Substitutions in a minibinder against ribosomal protein bS6

The target was small ribosomal subunit protein bS6 from a Candidatus Saccharibacteria bacterium.

Target sequence: MNKYELAVLYHPDLEVDLDKGEMRVKKIIDDNKGKIVDTDIWGKKKLAYPINKLESAVYVFYTVELNPTVLAKIEATLNITDEVIRYLIVKIDEKEQAKIKELKETAEKKKAQQVTENTQAQEETEE

Starting binder, 76 residues: SDDDAYYYMRVLSLPDENGKAAMSYRRAIITKKEMKEAMKEYKLEIVERDEENGTIIAQASDKKAAYLFKFSLIAN

Predicted structure:
Amino acid sequence: MNKYELAVLYHPDLEVDLDKGEMRVKKIIDDNKGKIVDTDIWGKKKLAYPINKLESAVYVFYTVELNPTVLAKIEATLNITDEVIRYLIVKIDEKEQAKIKELKETAEKKKAQQVTENTQAQEETEE
Amino acid sequence: SDDDAYYYMRVLSLPDENGKAAMSYRRAIITKKEMKEAMKEYKLEIVERDEENGTIIAQASDKKAAYLFKFSLIAN
């Protein structure tokens, strides 16, 4: 199992019924023994040029766990799914994810050190 | 402080082509300064700002493609 990011552009009419599109995609993932572990809805955005005569789309990004052997089948099914205008599946870079975690941990340590230094300075002033 | 802030930048490029797989995607970890420079360089128009979650969505286009940027605060 690898982690992938699945970007989907849905038909703009789904803005008011996004659950319909998301259930279709969830079924595609579930039928291939995958799992959606996160959903990031970017919302409806205007397209710079028409796609299938459509001037907007709803952008949703999924984090999914998939066996790499099923990617071709998933893409073939997405290609024939009417609710989906465009899609892209990209493998998640685990090195990049580890760096994000490191940056968060460093910031937390820096905040803790700053609080300690401020407390020590206050005590010295009161003496 | 703002000087210590890092963002996860995600850029979706949508070229003027046919086919459902005609997209590309780029990711980077950037500083706040680099984000401001990218906004100026690409003439990004902010279309959504969510201060609670620390995210900014911005757009641009050129003769080749439309671009959708999302910047997500990692640390400050």

Every structure and binding effect described here was predicted by computation rather than measured.

Round 1 changed Y to P at position 6 and I to A at position 74. Both binder strand residues lay against the target's helical L103, and I74 also reached I100 and K104. For this binder, the pair was predicted to hinder binding, so the starting design remained the baseline. Neither replacement held a lasting contact, suggesting that the helix needed larger side chains.

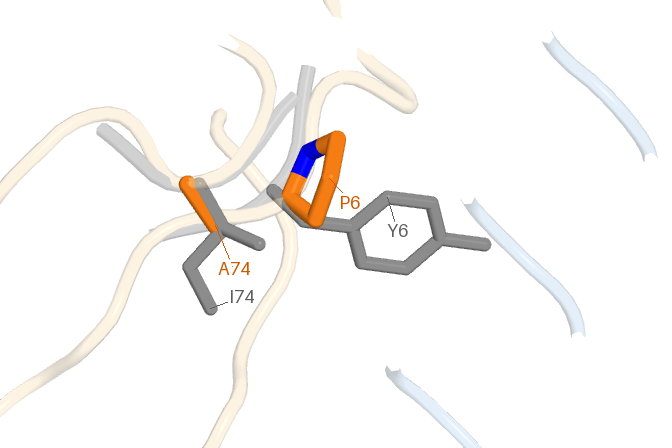
Y to P at 6 and I to A at 74, old binder overlaid on the new pose, with old side chains gray, new ones orange and no target residue (blue in other close-ups) near enough to draw. These views use one predicted model apiece and draw its polar contacts as dashes; only those that persist from model to model count as bonds in the text.

Round 2 changed Y to F at position 25 and R to I at position 27, both in the second strand. Y25 hydrogen-bonded to target E5 and rested against F61, L88 and V90, while R27 hydrogen-bonded to the K91 backbone. The modelled hold on the target was looser. F25 kept the nonpolar contacts and I27 met E5, but both hydrogen bonds vanished, a plausible cost of removing their donors.

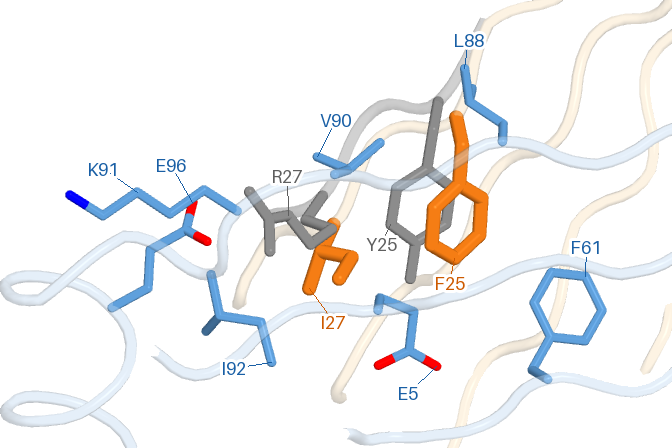
Y to F at 25 and R to I at 27, with target E5, F61, L88, V90 and K91.

Round 3 changed P to H at position 15 and A to T at position 22, both in loops. P15 grazed target Y49, and A22 had no regular partner. Predicted affinity was neither gained nor lost, and the pair was dropped. H15 hydrogen-bonded to Y49 through its backbone, to no evident benefit, and T22 stayed unengaged.

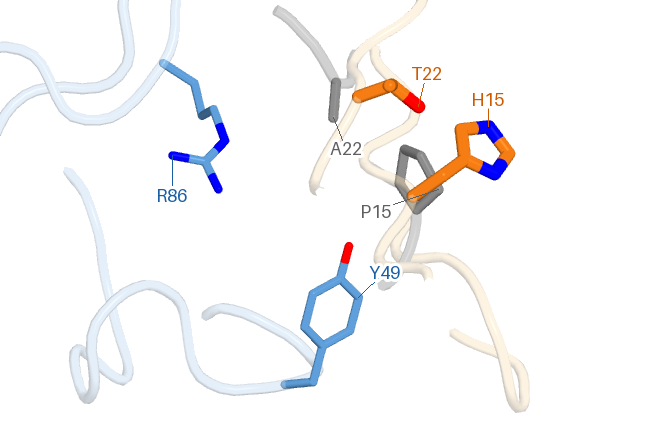
P to H at 15 and A to T at 22, with target Y49 and R86.

Round 4 changed E to Q at position 48 and L to Y at position 68. On the binder's strands, E48 formed a salt bridge with target K45, and L68 nestled against W42, K45 and Y59. Binding was expected to be weaker than the baseline's. Q48 only brushed W42 and K45, and Y68 traded leucine's contacts for a hydrogen bond to the K46 backbone. Lost charge, lost packing or both could have been responsible.

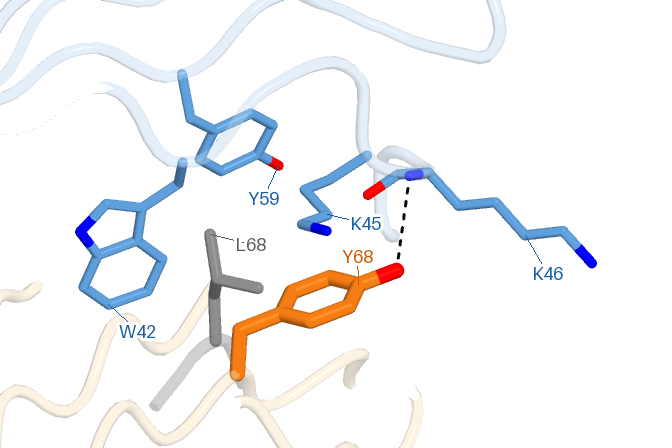
L to Y at 68, with target W42, K45, K46 and Y59.

Round 5 combined R to I at position 27 with E to Q at position 48, replacing the partners of the target's K91 backbone and K45. The combination was predicted to hinder binding. I27 merely skimmed E96, and Q48 made a hydrogen bond to K45, probably a poor substitute for a salt bridge.

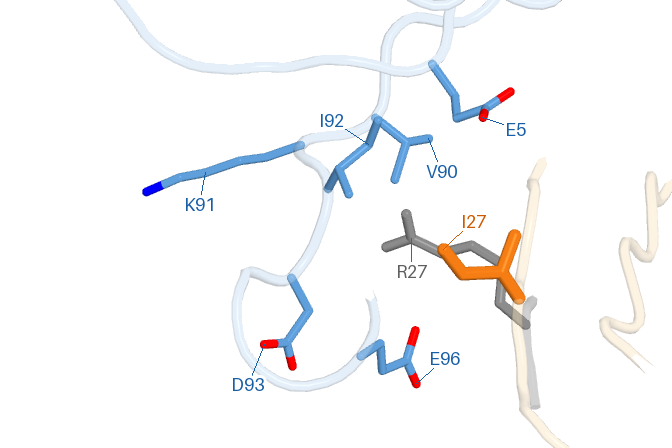
R to I at 27, with target E5, K91 and E96.

Round 6 changed K to Q at loop position 20 and S to E at strand position 24. K20 made no lasting contact, and S24 grazed target L88. The computed hold was tighter, and this variant became the baseline. Neither new residue gained a partner, so local contacts did not explain the result. Elsewhere, binder E17 replaced D16 against target Y49, and binder Q59 hydrogen-bonded to the target's K46 backbone.

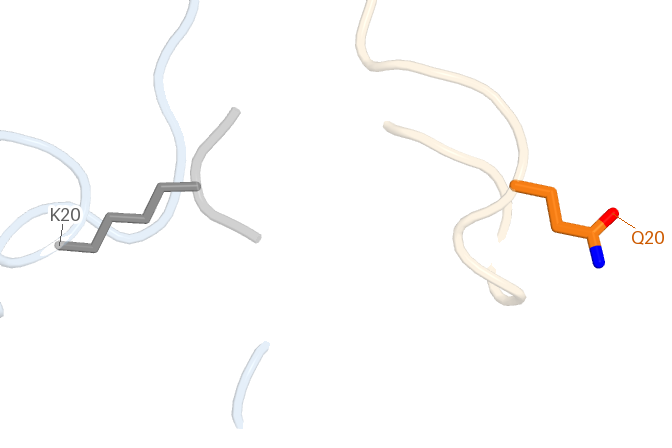
K to Q at 20, old binder overlaid on the new pose, with no target residue near enough to draw.

Round 7 changed Y to N at position 25 and A to W at strand position 65. Y25 engaged target E5, F61 and V90, while A65 brushed A48. Much predicted affinity was lost. N25 kept the E5 hydrogen bond and V90 contact but missed F61, and the bulky W65 still only brushed A48. A hydrogen bond without the aromatic ring may have been insufficient.

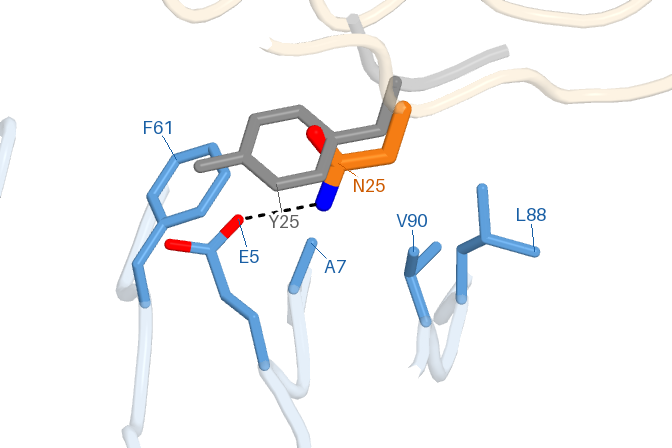
Y to N at 25, with target E5, F61, L88 and V90.

Round 8 changed L to S at position 12 and A to M at position 28, both in strands. L12 sat against target Y59 and F61, and A28 lightly touched E96. Binding was expected to be far weaker than the baseline's. The complex could not be modelled reliably, so any explanation was tentative, but a small polar serine would poorly cover those aromatic rings.

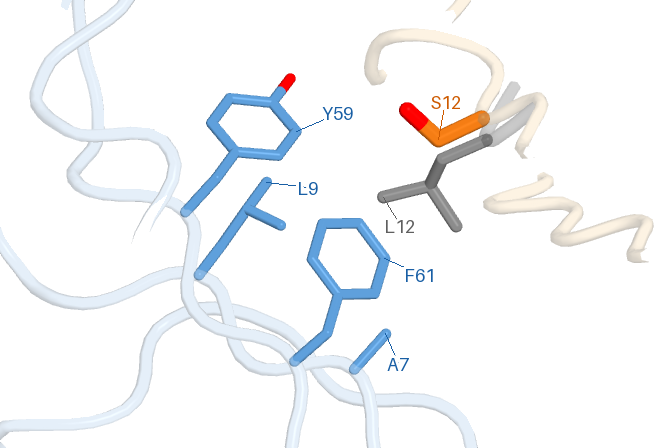
L to S at 12, with target L9, Y59 and F61.

Round 9 changed L to K at strand position 14 and M to L at loop position 23. L14 touched target Y49, and M23 stretched along R86, Y87 and L88. The pair was predicted to hinder binding severely. K14 still met Y49, though it brought charge to a nonpolar contact. L23 touched L9 and L88 but left R86 and Y87, perhaps lacking methionine's reach.

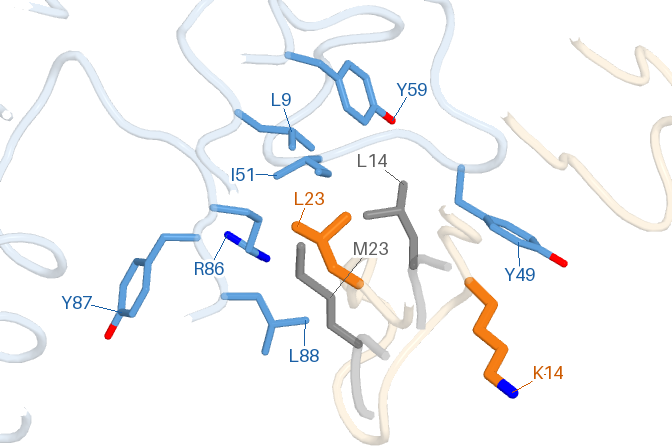
L to K at 14 and M to L at 23, with target L9, Y49, R86, Y87 and L88.

Round 10 changed L to F at position 14 and I to V at position 74. L14 met target Y49, and I74 spanned I100, L103 and K104. The modelled hold was looser. F14 shifted to L9, L47 and Y59, while V74 retained only I100. As with alanine, shortening position 74 may have left the helix underpacked.

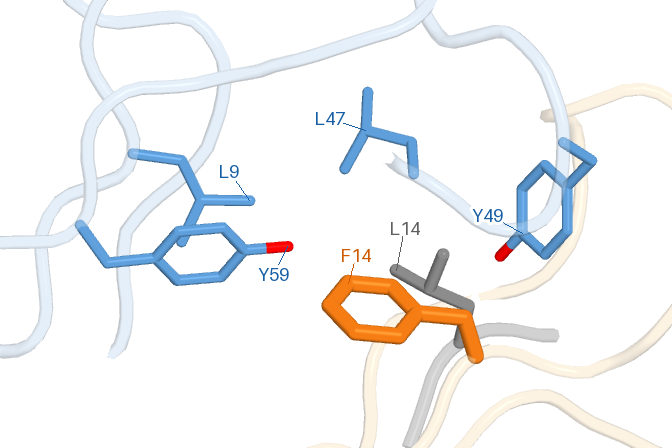
L to F at 14, old binder overlaid on the new pose, with target L9, L47, Y49 and Y59.

Round 11 changed A to I at position 66 and L to D at position 68, in the fifth strand. A66 touched target A48, and L68 met W42, K45 and Y59. Predicted affinity was lost. I66 added target L47, but D68, although hydrogen-bonded to Y59, left W42 and K45. Like tyrosine, aspartate seemed unable to reproduce leucine's nonpolar fit.

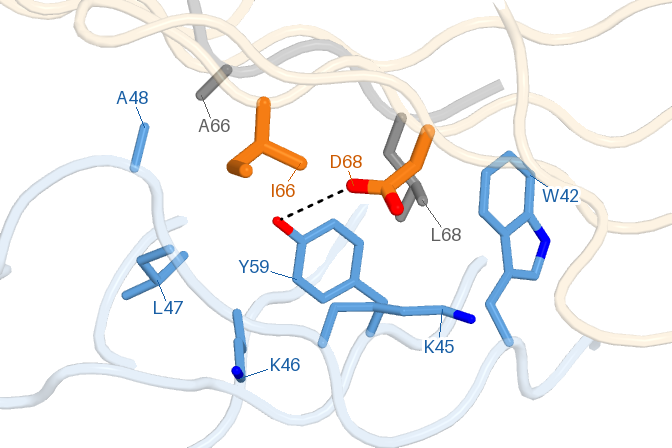
A to I at 66 and L to D at 68, with target W42, K45, L47, A48 and Y59.

Round 12 changed Y to L at position 6 and I to F at strand position 29. Y6 leaned on target L103, and I29 on E96, K99 and I100. Binding was expected to be weaker than the baseline's. All these contacts survived and F29 added L103, so the contacts offered no explanation.

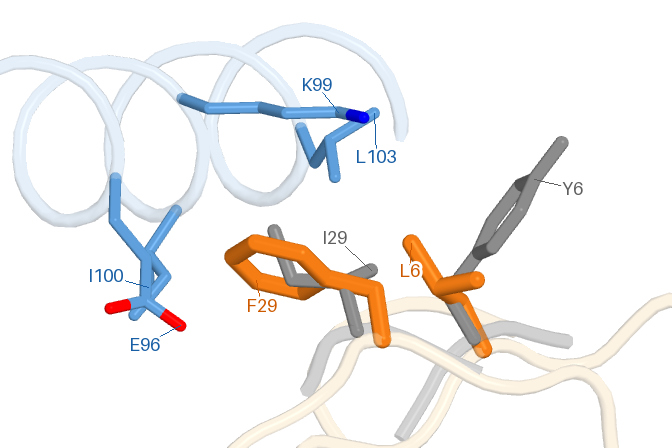
Y to L at 6 and I to F at 29, with target E96, K99, I100 and L103.

Round 13 changed P to M at position 15 and M to I at position 23. In this baseline, P15's backbone hydrogen-bonded to target Y49, and M23 lay along R86, Y87 and L88. The pair was predicted to hinder binding greatly. M15 only grazed Y49 and I23 kept just L88, again suggesting that a branched residue could not match methionine's span.

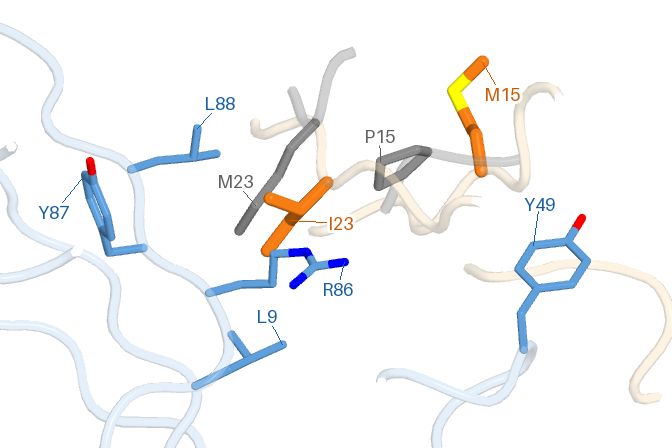
P to M at 15 and M to I at 23, with target Y49, R86, Y87 and L88.

Round 14 changed D to P at loop position 16 and A to G at strand position 60. D16 skimmed target Y49, and A60 had no regular partner. The computed hold was much tighter, and this variant became the baseline. P16 settled against Y49, while binder E17 moved to touch target I51, hydrogen-bond to the N52 backbone and form a salt bridge with R86. Proline may have stiffened the loop favorably, although G60, still without contacts, could have contributed.

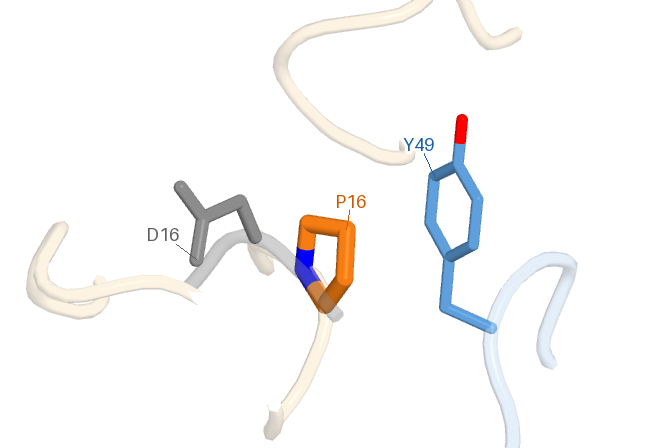
D to P at 16, with target Y49.

Round 15 changed L to F at position 14 and R to L at position 27. L14 now met target I51, and R27 formed a salt bridge with E5 alongside its K91 backbone bond. A large amount of predicted affinity was lost. F14 made only glancing contacts around Y49, and L27 grazed E96. Leucine, like isoleucine, could not supply arginine's polar interactions, a likely part of the cost.

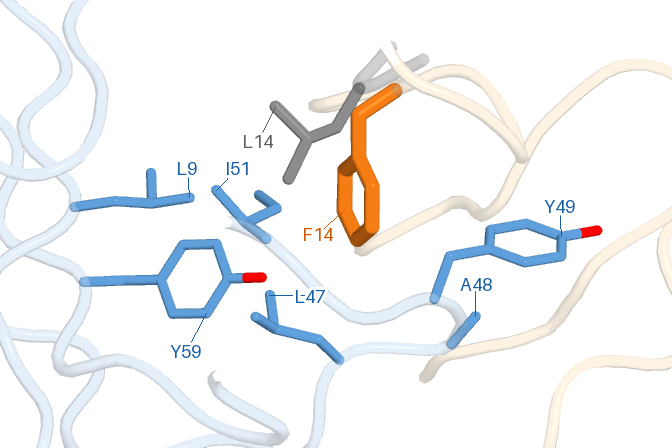
L to F at 14, with target L47, A48, Y49, I51 and Y59.

Round 16 changed E to W at loop position 17 and A to Q at strand position 75. E17 engaged target I51, N52 and R86, and A75 touched L103. Binding was expected to be weaker than the baseline's. W17 found no lasting partner, and Q75 only brushed K104 and A107. Tryptophan presumably suited the polar site poorly.

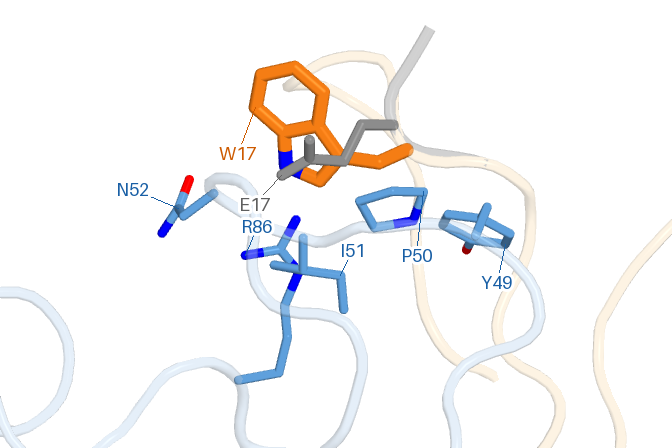
E to W at 17, with target I51, N52 and R86.

Round 17 changed E to Q at position 17 and Y to R at position 25. E17 paired with target R86 beside I51 and N52, and Y25 met E5, F61 and V90. The pair was predicted to hinder binding markedly. Q17 kept I51 and N52 but lost the salt bridge, while R25 formed one with E5 and touched F61, L88 and V90. The missing charge at 17 or the missing ring at 25 could each have mattered.

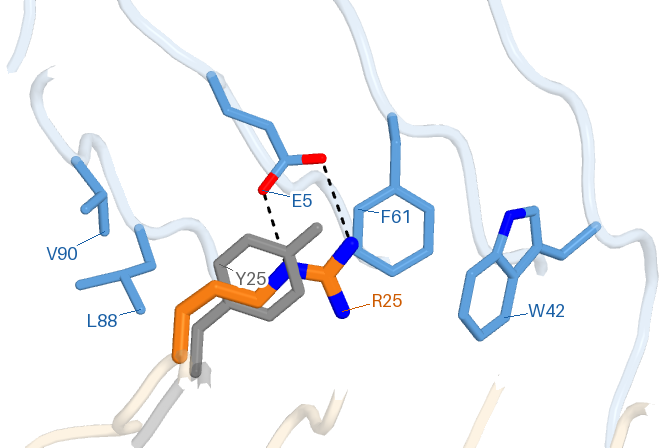
Y to R at 25, with target E5, F61, L88 and V90.

Round 18 changed M to A at position 23 and V to I at strand position 47. M23 lay against target Y87 and L88, and V47 against K45. The modelled hold was far looser. I47 preserved its contact, but A23 lost Y87, and binder E17 lost its salt bridge to R86. Methionine's length again appeared useful.

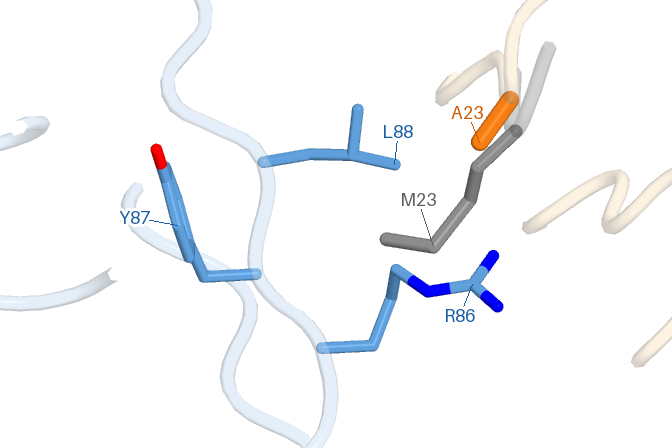
M to A at 23, with target R86, Y87 and L88.

The best design came from round 14 and was predicted to bind far better than the start, with a confidently modelled interface. It carried D to P at position 16, K to Q at position 20, S to E at position 24 and A to G at position 60.

Final binder: SDDDAYYYMRVLSLPPENGQAAMEYRRAIITKKEMKEAMKEYKLEIVERDEENGTIIAQGSDKKAAYLFKFSLIAN

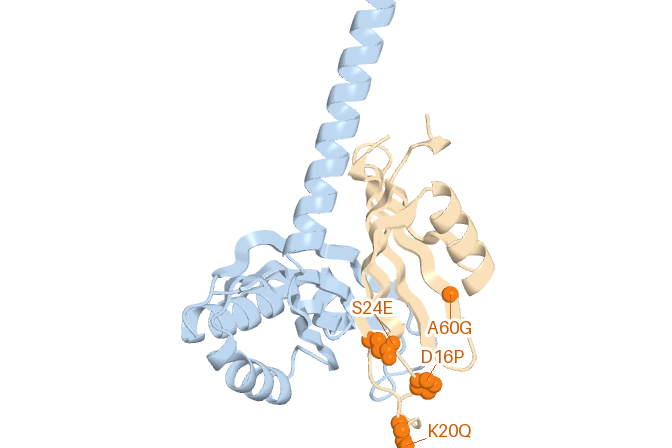
The final complex, target pale blue and binder pale orange, with side chains that differ from the start as orange spheres.

Because substitutions came in pairs, individual preferences remained inferences. The predictions favored nonpolar binder residues of particular shapes: leucine at 12, 14 and 68 against target Y59, I51 and W42, methionine at 23 along Y87 and L88, and Y6, I29 and I74 against the helix bearing I100 and L103. Position 25 fared best as tyrosine, combining a ring against F61 and V90 with a hydroxyl for E5.

They also favored complementary charges, with binder R27 facing target E5, E48 facing K45, and E17 facing R86 beside a proline at 16 that met Y49. Binder Y8, R10 and K70 supplied further polar contacts to target E96, E5 and D40 but were never varied. The changes to avoid, by these predictions, were shrinking the nonpolar anchors, making them polar, enlarging them to aromatics, and neutralizing the salt bridges.